# Editing a minibinder against an AAA family ATPase

Our target is an AAA family ATPase from Lactobacillus delbrueckii, or possibly one domain of it. The site is a largely hydrophobic set of strands flanked by helices and loops. A 64-residue minibinder starts out pairing its fourth strand with those strands and resting its first helix alongside.

The target sequence: MARALLNTPKILFLDEPTTGLDPQTRQHIWETIQRLQKEQGMTIFLTTHYMAEASAADYVLILDHGKIVAEGSPISLKELYSYDRLKPYPKKEQNLDNILSSLSLNWNKVADHYEVELRNTMDAIDIVEGIRDQLQSFEVLHGTMDDVFLNITGRRLRE

The starting binder: MSTPERIARIFSRITGLPVRIVESSDDGYVELEIFPSGQRVRIYPDESLYLIVVSPDGKVEELR

Here is the predicted structure of the unmutated complex.
């Protein structure tokens, strides 16, 4: 009885609805899609190359050359296929190579900073405390859906 | 199972509606029909992309 009051869901399929648009317009359309979904109770399937849209989804399929190479929630995919990162920016003439080499983490040096792969962003706390006086600044970043795509396929999505 | 079959299964499971594959090709093109409306969904073979779902309640059952 009460189940008969649950209407057949409206389904909307959108093929790359924000491709080719500037970032502000892309965000506006995305917000409109979300508002429409909430107000009309829609299930929306859409294709996209944009990490921000994939990260905001409830479920993701990663398609590569017509094949499904991974699927799941954004959180579970990032947990399985990406790393968090610490980016220390050393003060002028400071060198972190020896300190970072003493860790059992992968790291590299890029132009004006380092990148350290983390299993969890909380791992950065002890590292930063140990090198605080040598840092001008630092960033701690979660893994992204673009990282997931890269790690699975070996290449980046084009924008 | 094949990619068209997996996509059809996902659409059917998420919507709760019967879905059939109208056409598929080796290059990755897939055309689905959703019943009873007869709505057609076409997924074109392009380089690579995310296919994403936004549901009314924000939840999607784990697909198998």
């Amino acid at each position: 009885m009460a189940r008969a009051l649950l209407n057949t869901p409206k389904i909307l399929f959108l093929d790359e609805p924000t491709t080719g648009l500037d970032p502000q317009t892309r965000q506006h359309i995305w917000e409109t899609i979300q508002r429409l979904q909430k107000e009309q109770g829609m299930t929306i399937f859409l294709t996209t190359h944009y990490m921000a849209e994939a990260s905001a989804a409830d479920y993701v399929l990663i398609l590569d050359h017509g094949k499904i190479v991974a699927e799941g929630s954004p959180i579970s995919l990032k947990e399985l296929y990406s790393y968090d990162r610490l980016k220390p920016y050393p003060k002028k003439e400071q060198n972190l190579d020896n300190i970072l080499s003493s860790l059992s983490l992968n790291w590299n040096k890029v132009a004006d900073h380092y990148e350290v792969e983390l299993r969890n962003t909380m791992d950065a706390i002890d590292i930063v405390e140990g090198i605080r006086d040598q840092l001008q600044s630092f960033e701690v970043l979660h893994g992204t859906m673009d990282d997931v795509f890269l790690n699975i396929t070996g290449r980046r999505l084009r924008e | 199972m094949s990619t068209p079959e997996r996509i059809a299964r996902i659409f059917s499971r998420i919507t709760g509606l019967p879905v059939r594959i109208v056409e598929s090709s080796d290059d990755g093109y897939v055309e689905l029909e959703i019943f009873p409306s007869g709505q057609r969904v076409r997924i074109y073979p392009d380089e690579s992309l995310y296919l994403i779902v936004v549901s009314p309640d924000g939840k999607v059952e784990e697909l198998r």

Every structure and outcome here is a computational prediction, and none comes from an assay. Each round makes one edit to the binder and compares it with the parent sequence, the best design so far.

## Round 1: Ile52→Leu

We begin on the fourth strand, where Ile52 fills a target pocket that includes Trp30, Leu46, Ala54 and Val60. With leucine, predicted binding is about the same as the parent sequence's, so the edit is not kept. Leucine retains packing only against the target's Leu46, and the contacts don't explain why that costs so little.

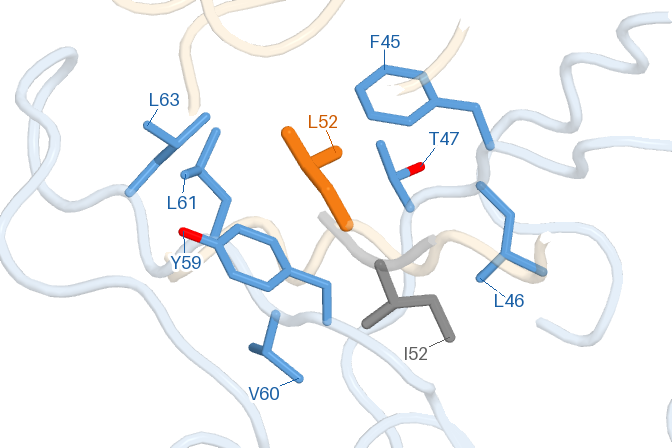
Ile52→Leu, with the old side chain gray, the new one orange, and target residues including Phe45, Leu46 and Val60 blue. Each close-up shows one of several predicted models, with close polar atoms joined by dashes; only those that persist from model to model count as bonds in the text.

## Round 2: Asp57→Glu

Asp57, in the binder's last loop, only grazes the target's Gln37. In the glutamate variant, predicted recognition of the target is roughly unchanged, and the parent sequence stays. The longer acid finds no lasting partner, which suggests this position contributes little.

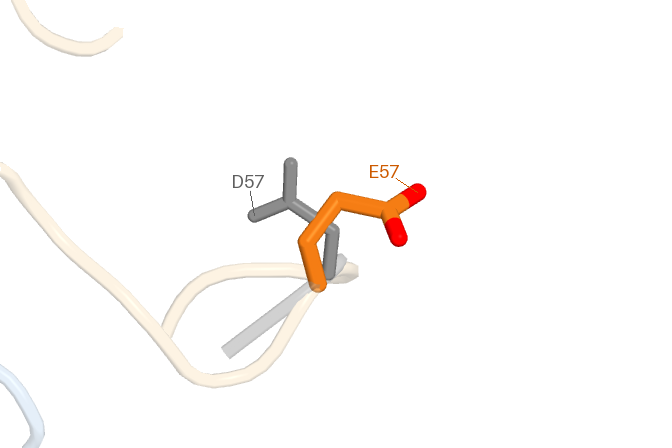
Asp57→Glu, with no target residue near enough to be drawn.

## Round 3: Ser55→Asn

In the same loop, Ser55 makes backbone hydrogen bonds to the target's Gln37 and Asp58. Asparagine leaves the modelled hold much as it was, and is not adopted. Only the bond to Asp58 survives, though new packing between the binder's Tyr50 and the target's Phe149 may compensate.

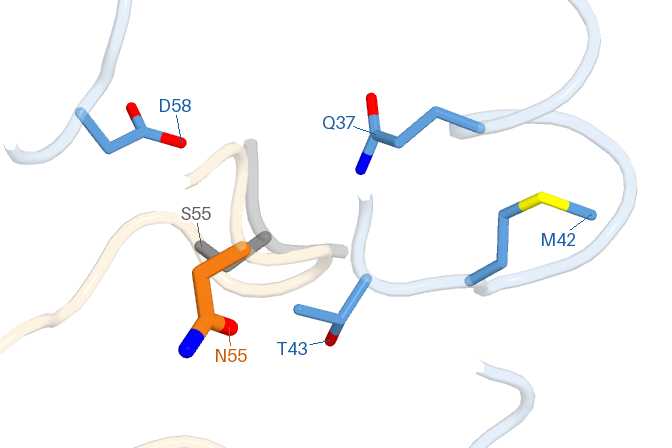
Ser55→Asn beside the target's Gln37, Met42, Thr43 and Asp58.

## Round 4: Val53→Phe

Val53 ends the fourth strand, lying against the target's Phe45 and Tyr59. Put phenylalanine here, and binding is predicted to improve. This becomes the parent sequence.

Notice that the binder shifts. The ring reaches the target's Trp30, Gln37, Leu46, Ala56 and Ala57, and its backbone pairs with the target's Ile44. The strand appears to slip by one residue, putting the binder's Leu51 in the pocket Ile52 had filled. On the helix, Arg13 gains a salt bridge to the target's Glu71. The benefit may come from this whole rearrangement as much as from burying the ring.

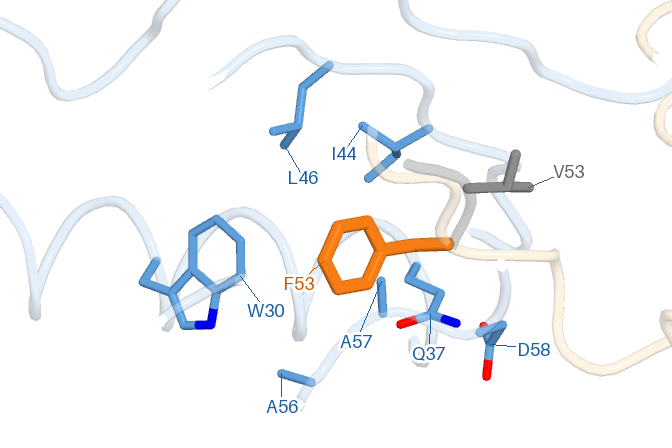
Val53→Phe among target residues including Trp30, Gln37, Ile44 and Leu46.

## Round 5: Phe11→Tyr

Turning to the binder's helix, Phe11 rests against the target's Phe45. The tyrosine variant's computed interaction is far weaker than the parent sequence's, and it is dropped. No reliable placement emerges, so we have no new contacts to read. Perhaps the hydroxyl is hard to accommodate in a snug hydrophobic spot.

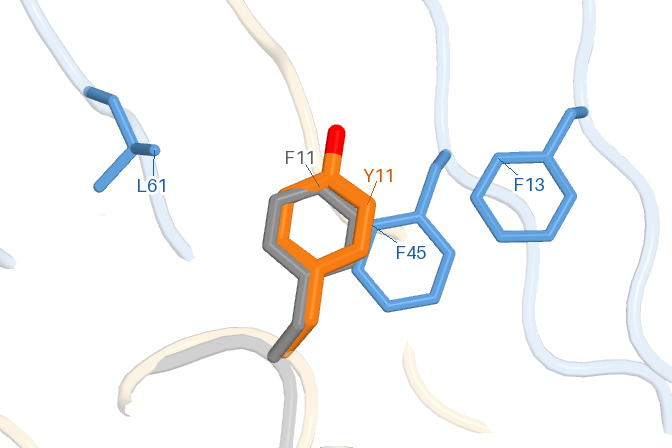
Phe11→Tyr with the target's Phe13, Phe45 and Leu61.

## Round 6: Leu49→Thr

On the fourth strand, Leu49 now touches the target's Thr48, Met51 and Leu157. Threonine is predicted to bind about as tightly, so the parent sequence stands. It still meets Met51 and pairs its backbone with Thr48. Threonine suits strands, which may offset its smaller size.

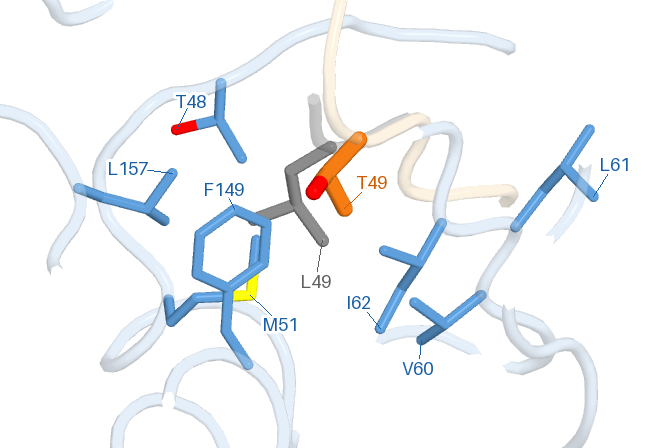
Leu49→Thr near target residues including Thr48, Met51 and Leu157.

## Round 7: Phe11→Trp

We return to the binder's Phe11 and its contact with the target's Phe45. With tryptophan, predicted recognition is poorer than in the parent sequence, and the edit is discarded. Again the binder cannot be placed with confidence. Taken with tyrosine, this suggests little tolerance for extra bulk or polarity on the ring.

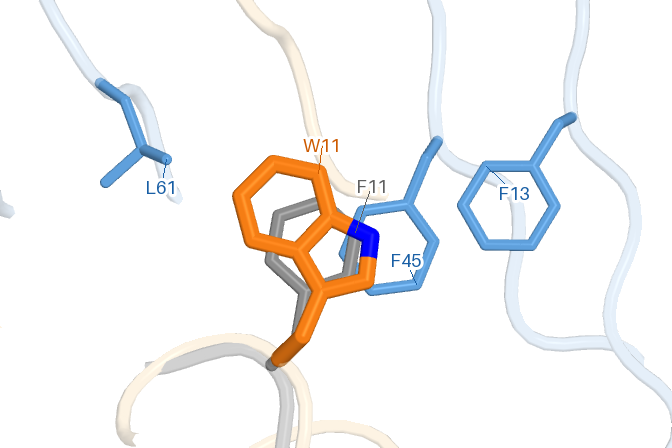
Phe11→Trp with the target's Phe13, Phe45 and Leu61.

## Round 8: Arg13→Glu

This edit reverses the charge of the helix residue that forms a salt bridge with the target's Glu71. It leaves the modelled hold looser, and is not kept. The new glutamate has no stable contact with the target. The likely reason is that an attractive pair has become two negative charges.

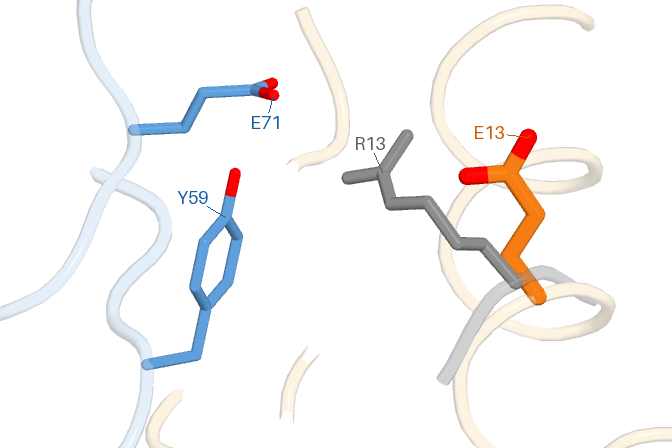
Arg13→Glu beside the target's Tyr59 and Glu71.

## Round 9: Leu49→Ala

Back to Leu49, which lies against the target's Thr48, Met51 and Leu157. If alanine takes its place, binding is expected to suffer, so leucine stays. That packing disappears, the binder moves, and the alanine's backbone pairs with the target's Leu63. This position may need a side chain of some size to keep the strand aligned, and threonine apparently suffices.

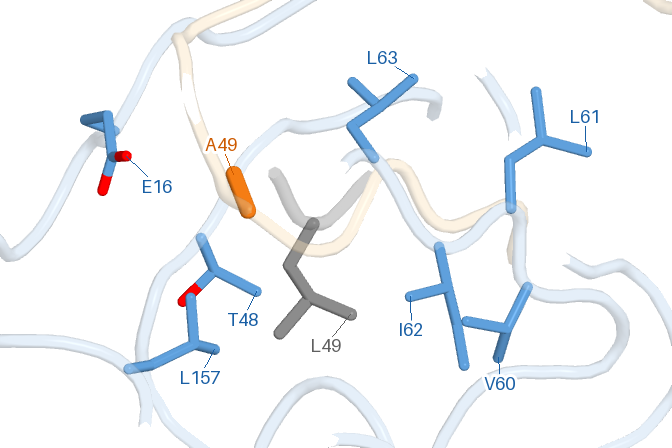
Leu49→Ala with target residues including Thr48, Leu63 and Leu157.

## Round 10: Leu51→Ala

Two residues along, Leu51 fills the target pocket formed by Leu46, Thr48, Glu53, Ala54, Ala57 and Val60. The alanine variant roughly keeps the parent sequence's predicted strength, without replacing it. Alanine retains only the packing and backbone bond with Leu46. However, the binder's Leu49 now reaches the target's Ala54 and Val60, perhaps covering for the missing atoms.

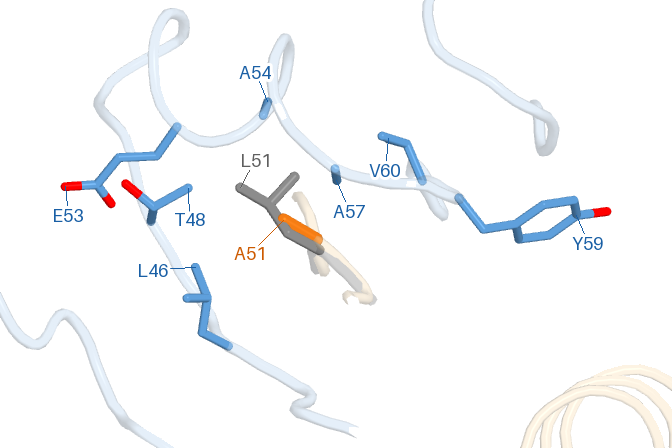
Leu51→Ala amid target residues including Leu46, Ala54, Ala57 and Val60.

## Round 11: Val41→His

On the binder's third strand, Val41 touches the target's Phe13. Histidine is predicted to bind more tightly, and joins Phe53 in the parent sequence. Its partner is still the target's Phe13, while the binder's Gln39 loses a hydrogen bond to the backbone of the target's Ile11. A flat ring may suit the aromatic neighbour better, but the contacts alone don't explain the gain.

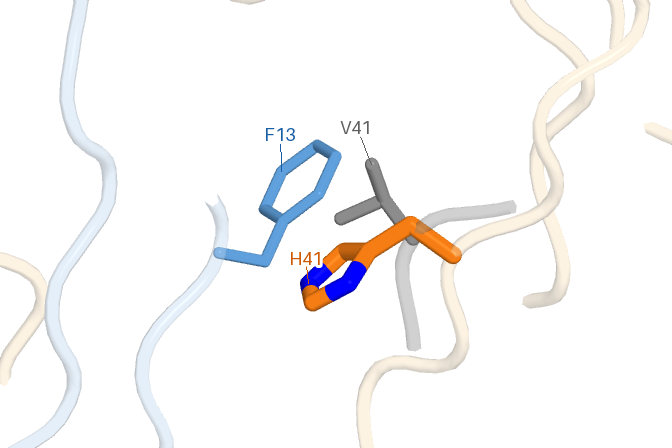
Val41→His beside the target's Phe13.

## Round 12: Phe53→Leu

The binder's Phe53 sits against the target's Trp30, Gln37, Leu46, Ala56 and Ala57. In the leucine variant, computed recognition improves, so the parent sequence now carries His41 and Leu53.

Leucine packs against the target's Trp30, Gln34 and Gln37 and keeps the backbone bond to Ile44. The binder's Gln39 regains its hydrogen bond, and its Thr3 gains one to the target's Gly66. A smaller, flexible hydrophobic group may settle more easily against this target helix.

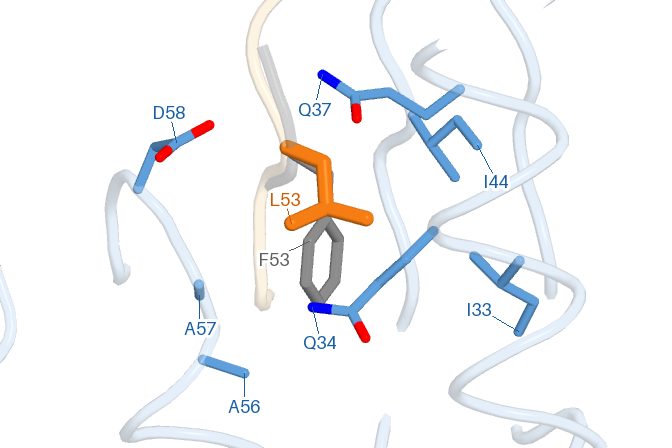
Phe53→Leu with target residues including Ile33, Gln34, Gln37 and Ile44.

## Round 13: Leu49→Gly

In this parent sequence, Leu49 touches the target's Thr48 and Met51 and pairs with the backbone of Thr48. Glycine leaves the predicted hold far looser, and is rejected. As with alanine, the binder shifts and the pairing moves to the target's Leu63. Losing the side chain probably removes an anchor, and glycine's flexibility may further unsettle the strand.

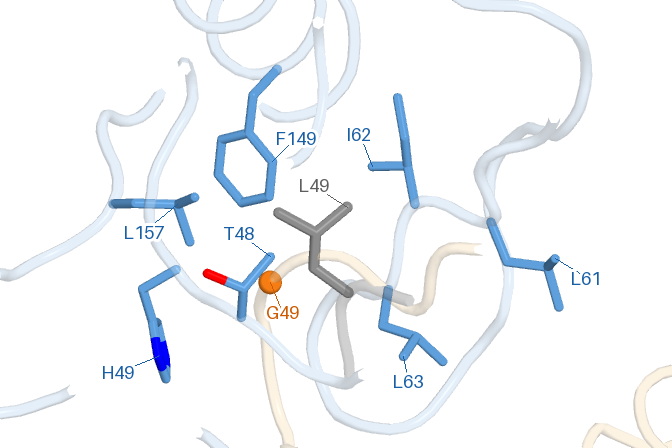
Leu49→Gly near target residues including Thr48, His49 and Leu63.

## Round 14: Val54→Phe

Just past the fourth strand, Val54 leans on the target's Asp58 and makes backbone hydrogen bonds to it and to Gln37. Put phenylalanine here, and predicted binding is badly compromised, so valine remains. Both bonds persist, and the ring adds contact with the target's Tyr59. Nothing local explains the drop, although the binder's helix loses its contacts with the target's Leu63 and Gly66.

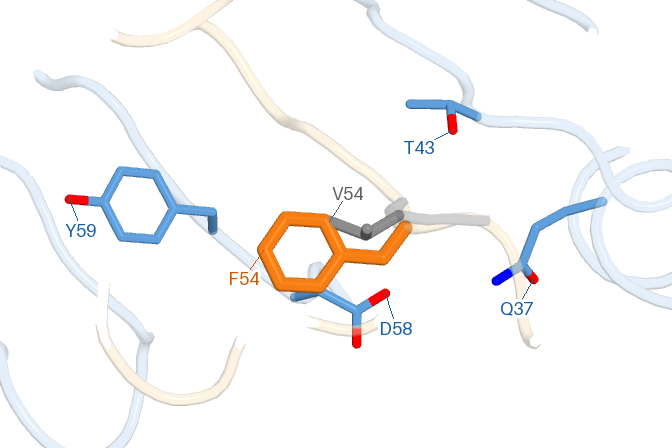
Val54→Phe with the target's Gln37, Thr43, Asp58 and Tyr59.

## Round 15: Ile52→Leu

We have met this edit before, but Ile52 now lies against the target's Phe45 and Tyr59, with backbone bonds to Asp58 and Tyr59. This time the computed interaction loses a great deal of strength, and the parent sequence stays.

Leucine keeps the same partners, while the binder's Pro45 loses a backbone bond to the target's Asp64. Isoleucine's branch near the backbone may steady the strand in this alignment. An edit that is neutral in one setting can be costly in another.

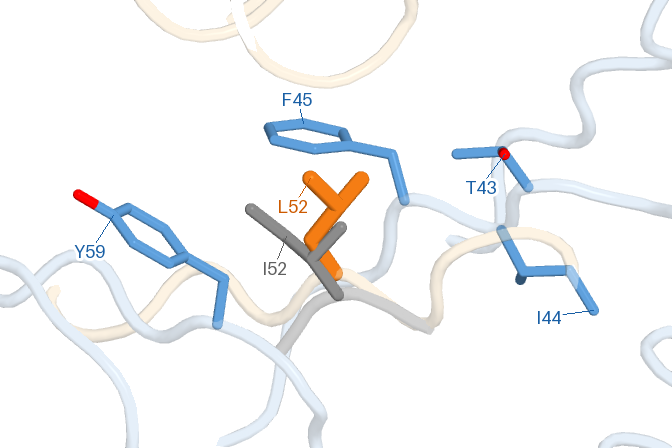
Ile52→Leu beside the target's Thr43, Ile44, Phe45 and Tyr59.

## Round 16: Thr3→Ala

At the start of the binder's helix, Thr3 hydrogen-bonds to the backbone of the target's Gly66. Alanine is predicted to bind more loosely than the parent sequence, and is set aside. It only brushes the target's Gly66, Lys67 and Ile68. Without the hydroxyl, this end of the helix probably loses a tether.

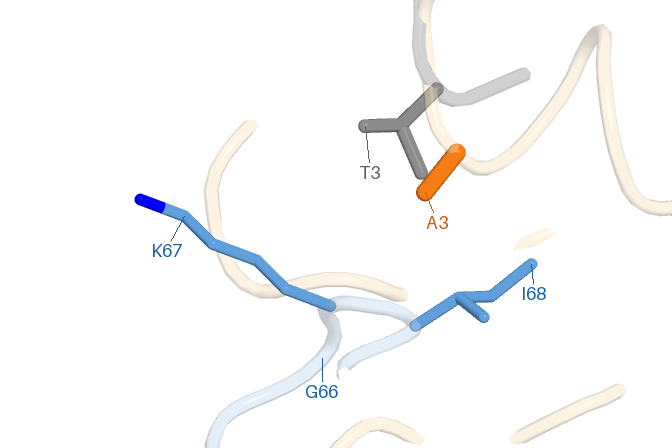
Thr3→Ala with the target's Gly66, Lys67 and Ile68.

## Round 17: Tyr50→Leu

Midway along the fourth strand, Tyr50 spans the target's Phe45, Thr47, Leu61 and Leu63. In the leucine variant, modelled recognition is far poorer, so tyrosine is retained. Only the packing and backbone bond with Leu61 remain. Leucine seems too small to cover this broad, mostly hydrophobic patch.

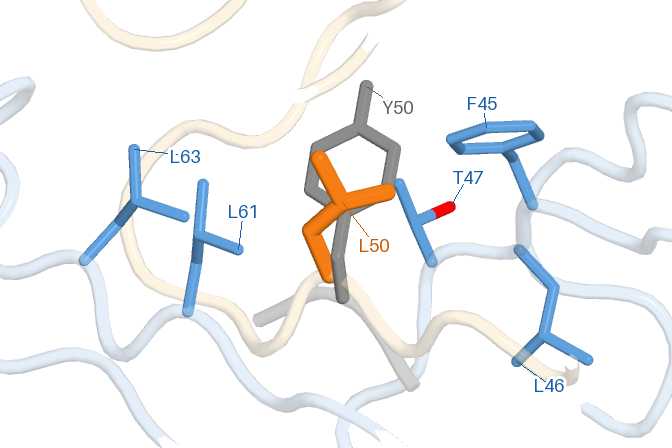
Tyr50→Leu against target residues including Phe45, Thr47, Leu61 and Leu63.

## Round 18: Leu51→Val

The binder's Leu51 still occupies the pocket around the target's Leu46, Ala54 and Val60. Valine leaves the predicted hold much looser, and is not carried forward. It no longer reaches Val60, and the binder loses backbone bonds to the target's Asp64 and His65 and a salt bridge to its Arg155.

Size alone cannot explain this, since alanine is tolerated in an earlier parent sequence. Valine's branched shape may matter, or the intervening edits may have made the position less forgiving.

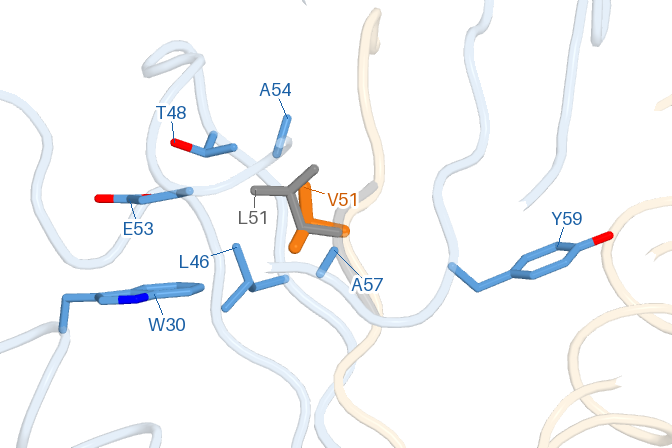
Leu51→Val amid target residues including Trp30, Leu46, Ala54 and Ala57.

## The design with Val41→His and Val53→Leu

The best design overall comes from round 12: MSTPERIARIFSRITGLPVRIVESSDDGYVELEIFPSGQRHRIYPDESLYLILVSPDGKVEELR

It carries two changes, with position 53 reaching leucine by way of phenylalanine. Its predicted binding is far better than the starting binder's, and its interface is modelled with confidence.

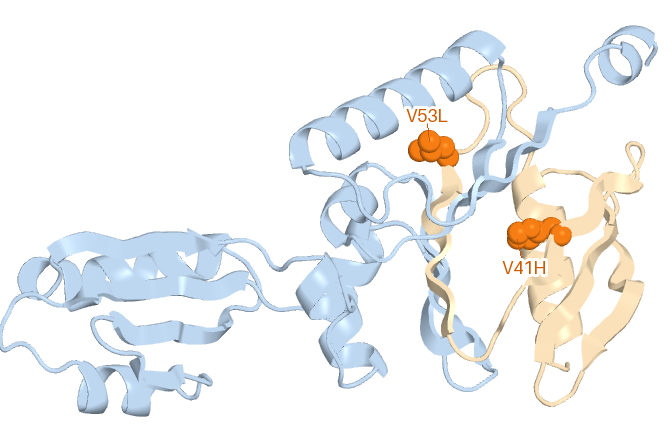
The final complex, with the target pale blue, the binder pale orange, and the changed side chains His41 and Leu53 as orange spheres.

So what does this target want? The predictions favor a binder strand that pairs with target backbone on both sides, anchored by hydrophobic side chains. That means leucine or threonine at 49, tyrosine at 50 across the target's Phe45 and Leu61, leucine in the pocket at 51, isoleucine at 52, and leucine at 53 against the target's Trp30. Around that strand, they favor histidine at 41 by the target's Phe13, phenylalanine at 11, a hydrogen-bonding side chain at 3, and a positive charge at 13.

They disfavor alanine or glycine at 49, a larger or more polar ring at 11, an acid at 13 and a bulky ring at 54. Even leucine at 50 or 52, or valine at 51, is best avoided, because in these models the strand's side chains need a suitable shape as well as hydrophobicity.